# Redesigning a minibinder against an archaeal PemK/MazF toxin

The target is an archaeal PemK/MazF family toxin from a type II toxin-antitoxin system. Its binding site consists mostly of loops, with a few strand and helix residues.

Target sequence: MKKMKDGIIYDQRDIVLIPFPYSDLTGSKQRPALVISNKELNITEDRICCLITSKISKEGIEIKKNSLETGNLPFRSFIKPHRLFTISNKIIKRKLCKINQSFHNKIITNINEYIK

The starting binder has 64 residues and three helices: EFDVDKAYYAMQSDSNFVRRFLKRFIKYFKRLIRKAKKSGSPNAKELIKHYKGQIEYIRDYLAQ

Predicted structure:
């Protein structure tokens, strides 16, 4: 049964858990992701996100304790600024933590290096 | 191979389950460190640093 959300709004700088529907047909894998879209888009159902991984990669930007405004992450994790995607707010499972504004600005700068 | 990113699904569970789950990950990473030390692999030093980092993050999370 699909769980209905009670109007929970996920915003820019939230690190969230999202479903990963194509993960070898198990349907149970969930991935962390950073919401990067601003309020102009976030008044809609759409959220633009960056994927997060616990694996080191050349492009990965580490999320440190001083990168967070609130909350914490259980694993050493890296934002992948080249792995952008759009999802519906309705499929987001929960919020884990929130990055601070300074770190968000750094992420946006890194994303721009791949598209400018 | 064990996929740490799949472990994030446990974050939906109650806090006691999450804490027990994370403690098992500390044991797992300690095992990987011992394996890397014995391997003679050219990237062993980098792997050990990464796994120690993972343990540090888990411990910080559990301390809150």
């Amino acid at each position: 049964m699909k769980k209905m959300k009670d109007g929970i709004i996920y915003d820019q700088r939230d690190i969230v858990l999202i479903p990963f529907p194509y993960s070898d047909l198990t349907g149970s894998k969930q991935r962390p992701a950073l919401v990067i879209s601003n309020k102009e888009l976030n008044i809609t159902e759409d959220r633009i996100c960056c994927l997060i991984t616990s694996k080191i990669s050349k492009e990965g930007i580490e999320i440190k304790k001083n990168s967070l405004e609130t909350g914490n992450l259980p694993f050493r994790s890296f934002i992948k600024p080249h792995r952008l995607f759009t999802i519906s707010n309705k499929i987001i499972k929960r919020k884990l933590c929130k990055i601070n504004q300074s770190f968000h600005n750094k992420i946006i700068t890194n994303i721009n290096e791949y598209i400018k | 191979e064990f996929d740490v990113d799949k472990a994030y699904y446990a974050m939906q569970s109650d806090s006691n389950f999450v804490r027990r789950f994370l403690k098992r990950f500390i044991k797992y990473f300690k095992r990987l460190i011992r394996k890397a030390k014995k391997s003679g692999s050219p990237n062993a030093k980098e792997l050990i640093k990464h796994y120690k980092g993972q343990i540090e993050y888990i411990r910080d999370y559990l301390a809150q």

All structures and binding outcomes here are computational estimates, and none has been measured. Each mutant is built from and compared with the best design so far, called the reference. Replacements always refer to the binder.

## M11V + Y57W

What do valine in helix 1 and tryptophan in helix 3 do?

Result: M11V + Y57W is predicted to strengthen binding greatly and becomes the reference.

V11 still touches target P74 but loses methionine's backbone hydrogen bond to R94. W57 gives up tyrosine's hydrogen bonds to target E62 and I63, keeps F75 and R76, and adds K64, K65, L68 and L73. The larger ring plausibly buries more surface, though either replacement could contribute.

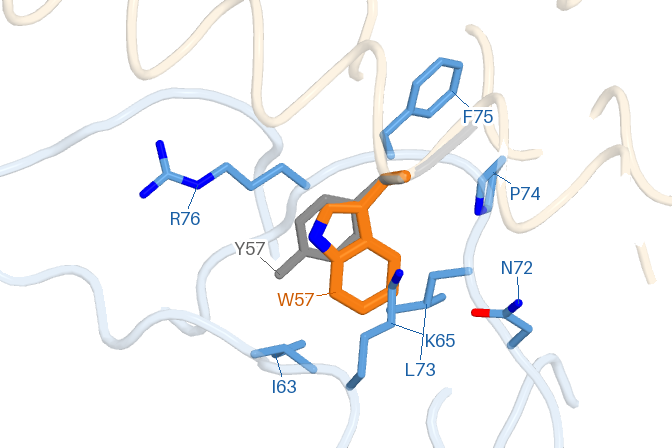
Y57W near target K65, L73, F75 and R76, with the old side chain gray, the new one orange and target residues blue. Dashes in these pictures mark polar contacts in a single prediction; the text goes by what most predictions agree on, which may be fewer bonds.

## V11F + I58M

How do phenylalanine at 11 and methionine at 58 compare?

Result: Predicted binding is about the same, and the reference stays.

F11 reaches target F75 as well as P74, while M58 preserves isoleucine's contact with F75 and backbone hydrogen bond to P74. Binder Y8 loses its hydrogen bond to target S77, so gains and losses may cancel.

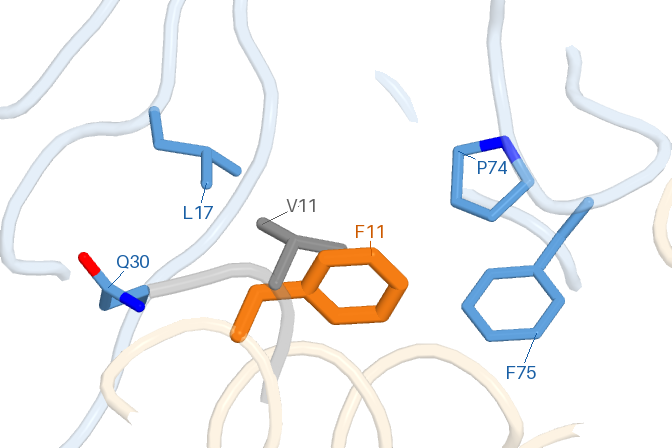
V11F near target P74 and F75, with the old binder laid onto the new pose.

## K6V + Q64A

What happens with small nonpolar residues near both ends?

Result: K6V + Q64A is predicted to weaken binding.

V6 removes a positive charge beside target K29 but finds no lasting contact. At the C-terminus, A64 cannot make glutamine's hydrogen bond to target N72, and binder D5 also loses its bond to target T53. These losses may outweigh any relief from repulsion.

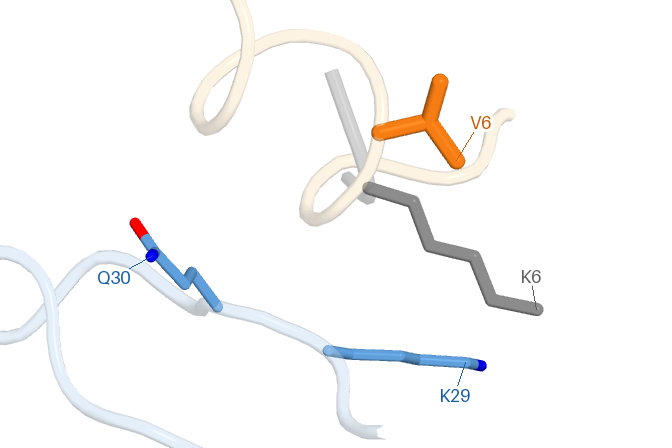
K6V near target K29 and Q30.

## E46N + Q54D + D60A

How does helix 3 respond to rearranged charges?

Result: The calculation strongly disfavors this mutant.

No reliable bound structure emerges, so only the old contacts offer clues. Binder E46 merely grazes target I56, but binder Q54 hydrogen-bonds to the backbone of target S54 and R76, and D60 forms a salt bridge with target K65. Aspartate is shorter and lacks glutamine's amide donor, while alanine has no charge. Either loss could matter.

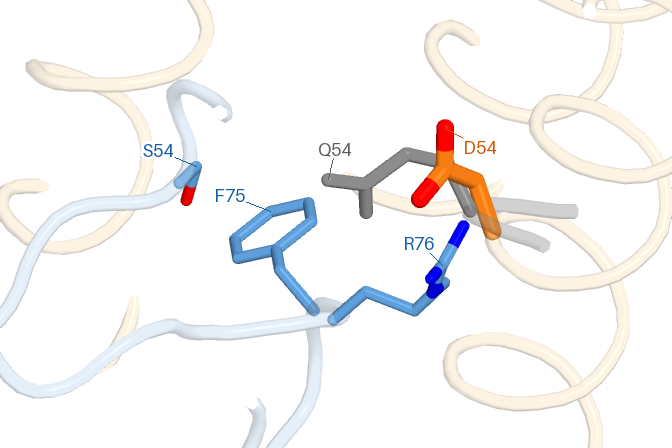
Q54D with target S54, F75 and R76.

## Y8F + I58L + Y61A

What follows from replacing two tyrosines and an isoleucine?

Result: The mutant is predicted to bind far more weakly.

In helix 1, F8 stays against target P32, P74 and F75 but lacks the hydroxyl that bonds to S77. L58 keeps isoleucine's contacts. In helix 3, A61 retains target P74 but loses N72 and L73. The missing hydroxyl and missing ring are both plausible causes.

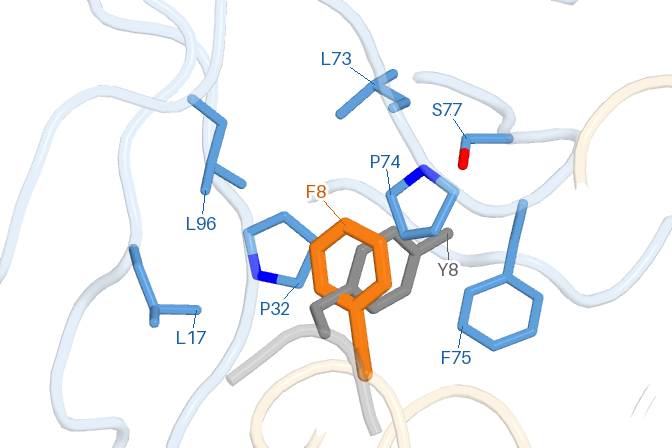
Y8F near target P32, P74, F75 and S77.

## D5H + Q12F + E46G

What do two rings in helix 1 and glycine in helix 3 bring?

Result: Together they are predicted to impair binding.

H5 hydrogen-bonds to target Y22 and R31, but aspartate's salt bridge to R31 and bonds to T53 and S54 disappear. F12 trades a hydrogen bond to target Q30 for broader contact that includes K93, and G46 leaves I56. The new contacts may not repay the loss of aspartate's polar network.

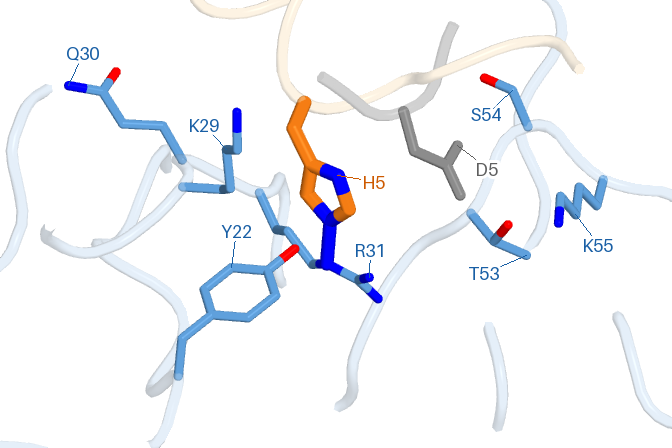
D5H near target Y22, R31, T53 and S54.

## K6E + Y28R + W57Y

How does a charge reversal fare alongside arginine at 28 and tyrosine at 57?

Result: This combination is disfavored by the calculation.

E6 turns repulsion into salt bridges with target K29 and R31. Position 28, in helix 2, has no regular target contact before or after. Y57 regains its bond to the backbone of target I63 but loses K64, K65, L68 and L73, which may cost more than the salt bridges supply.

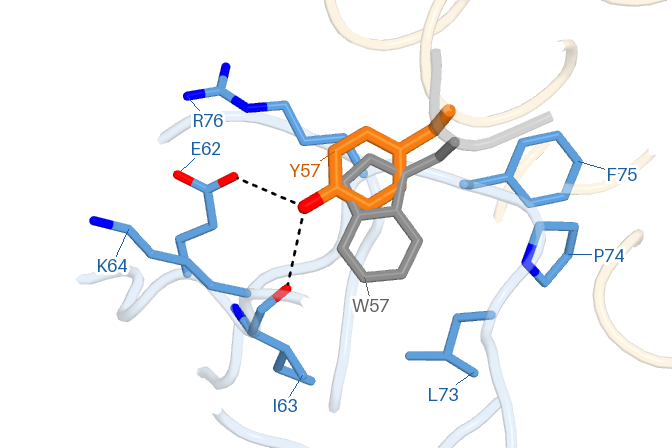
W57Y near target I63, K64, L73, F75 and R76.

## K6G + K45P + Y61F

What happens when two lysines and a hydroxyl go?

Result: K6G + K45P + Y61F is predicted to improve binding and becomes the reference.

G6 removes the charge beside target K29. Position 45 stays clear of the target, and F61 keeps tyrosine's contacts with target N72, L73 and P74. Binder D3 takes over the R31 salt bridge from D5, while Y8 gains target L73 and L96. Helix 1 may sit better, but charge removal is an incomplete explanation, since the V6 and E6 mutants were disfavored.

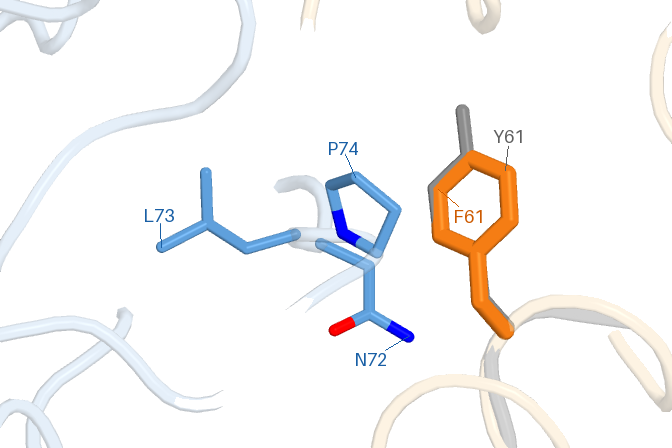
Y61F beside target N72, L73 and P74.

## Y9F + I58A

What does trimming positions 9 and 58 do?

Result: The pair is predicted to weaken binding.

F9, in helix 1, rests against target Q30 just as tyrosine does. A58 keeps the backbone hydrogen bond to target P74 but no longer reaches F75, and binder L22 loses P74. Alanine may leave a gap in this hydrophobic cluster.

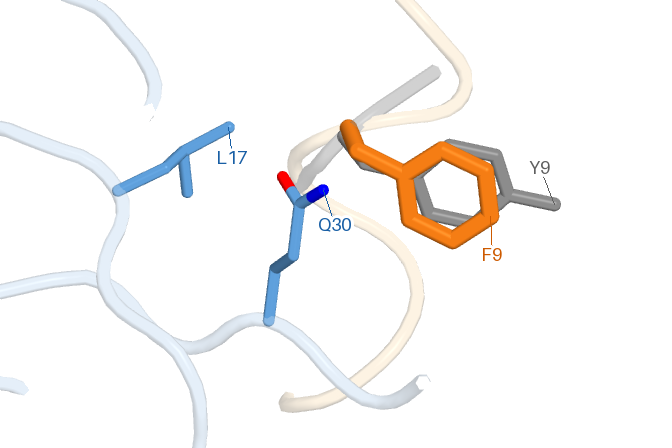
Y9F near target L17 and Q30.

## S13A + I58A

How do alanines at 13 and 58 perform?

Result: This mutant is predicted to bind more weakly.

Neither serine nor alanine at binder loop position 13 engages the target consistently. A58 again holds the backbone bond to target P74 and loses F75, making the shortened side chain the likelier cause.

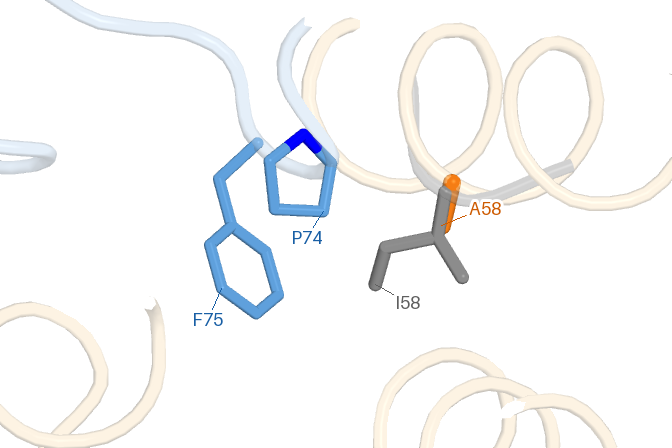
I58A beside target P74 and F75.

## Y9F + R19K + I58A

What if lysine in helix 2 accompanies the replacements at 9 and 58?

Result: The calculation disfavors the trio.

F9 retains target Q30, and position 19 has no persistent target contact with either side chain. A58 loses target F75, and although binder F21 now touches that ring, it apparently does not compensate. Binder D3 also loses its salt bridge to target R31.

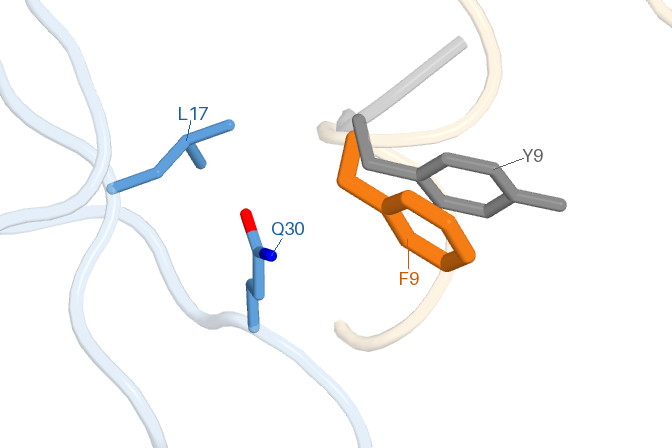
Y9F with target L17 and Q30.

## F25V + W57Y

How do valine in helix 2 and tyrosine in helix 3 fare together?

Result: F25V + W57Y is predicted to impair binding.

V25 still touches target F75, with a smaller side chain. Y57 gains target P74 but loses K64, K65 and L73, and binder I58 loses its backbone bond to P74. Both replacements may loosen the fit around this loop.

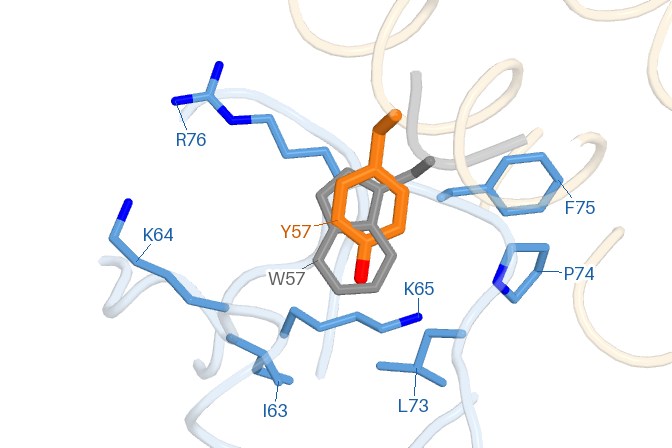
W57Y near target K64, K65, L73 and F75.

## Q12K + E46M + W57F

What changes with lysine at 12, methionine at 46 and phenylalanine at 57?

Result: A large weakening of binding is predicted.

Unlike glutamine, K12 hardly contacts target R94, perhaps through charge repulsion. M46 settles against target I56. F57 keeps target L73, F75 and R76 and adds P74, but loses K64 and K65, while binder I58's backbone bond disappears. Again, a smaller ring at 57 accompanies a poorer prediction.

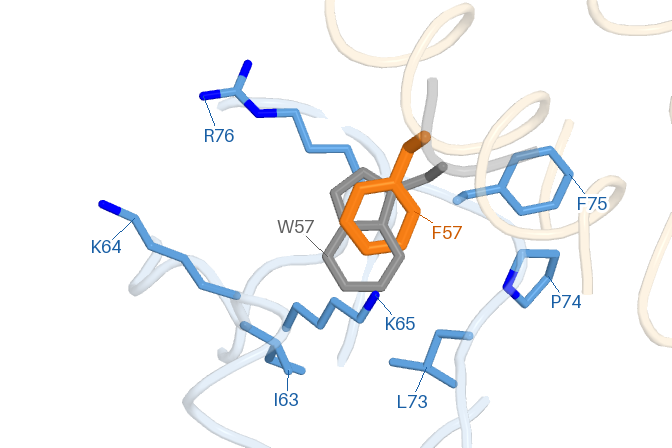
W57F near target K64, K65, L73, F75 and R76.

## Y9F + S13A

What is the effect of removing hydroxyls at 9 and 13?

Result: Predicted binding is essentially unchanged, so the reference stays.

F9 keeps target Q30, and position 13 remains uninvolved. Since this pair is tolerated, I58A is the probable culprit in the earlier mutants that combined it with either replacement.

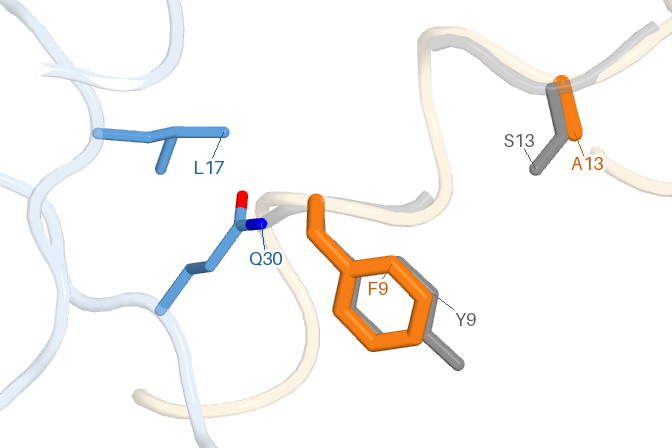
Y9F and S13A, with target L17 and Q30.

## V4L + D5G + Y8F

How does helix 1 handle leucine, glycine and phenylalanine?

Result: These replacements are predicted to impair binding severely.

L4 keeps valine's contacts with target S54 and F75 and adds a backbone hydrogen bond to S54. G5 loses aspartate's bonds to target T53 and S54, while F8 keeps most of tyrosine's contacts but loses the S77 bond. Nonpolar contact seems a poor substitute for these hydrogen bonds.

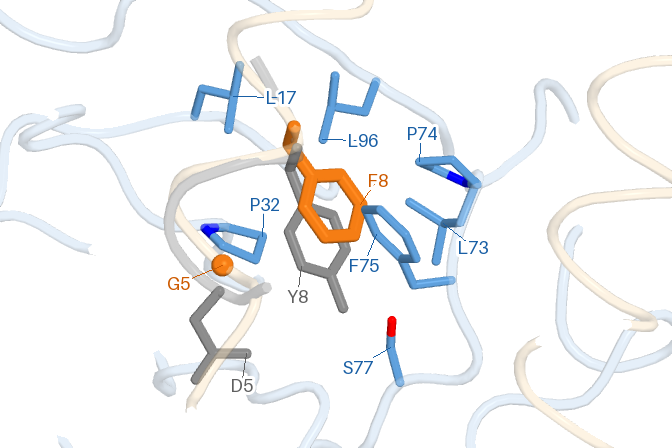
Y8F and D5G, with target P32, P74, F75 and S77.

## Y9F + V18A + E56Q

What comes of one replacement in each helix?

Result: The calculation finds little difference, leaving the reference in place.

F9 now only brushes target Q30 and L17. Binder positions 18 and 56 have no regular target contacts before or after, which may explain the tolerance.

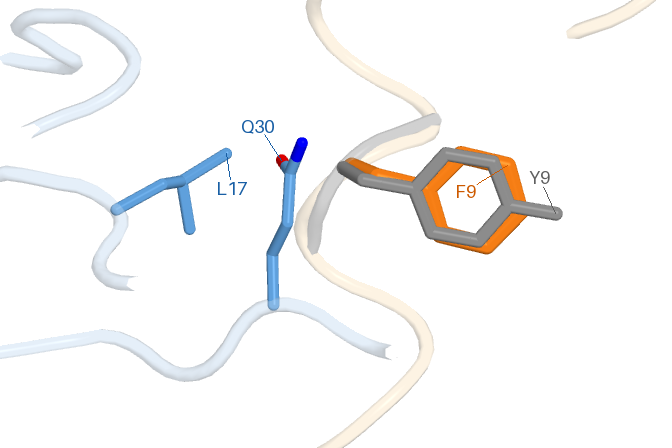
Y9F beside target L17 and Q30.

## The best design

The best design carries K6G + M11V + K45P + Y57W + Y61F and is predicted to bind far more tightly than the start, with a confidently modelled interface.

Final sequence: EFDVDGAYYAVQSDSNFVRRFLKRFIKYFKRLIRKAKKSGSPNAPELIKHYKGQIEWIRDFLAQ

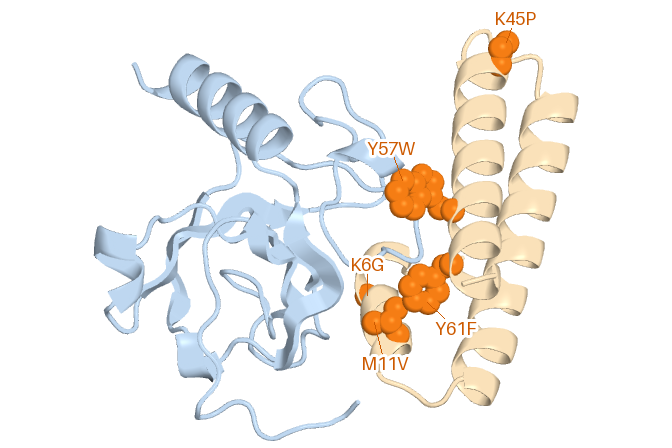
The final complex, with the target pale blue, the binder pale orange and side chains that differ from the start as orange spheres.

## What this target wants

The predictions favor a hydrophobic cradle around target P74 and F75, formed by binder V4, A7, Y8, V11, L22, F25, W57, I58 and F61. They prefer tryptophan at 57, reaching target K64 and K65, a substantial aliphatic side chain at 58, and an aromatic ring at 61.

Favored designs also keep polar anchors: binder D5 to target T53 and S54, Y8's hydroxyl to S77, H50 and Q54 to S54 and R76, and Q64 to N72. Acidic binder residues D3 and D60 pair with target R31 and K65. Binder positions 9, 13, 18 and 56 appear tolerant of the replacements tried.

The calculations argue against smaller rings at 57, alanine at 58 or 61, stripping the polar anchors, and perhaps lysine facing target R94. Because every mutant combines replacements, each of these preferences remains an inference.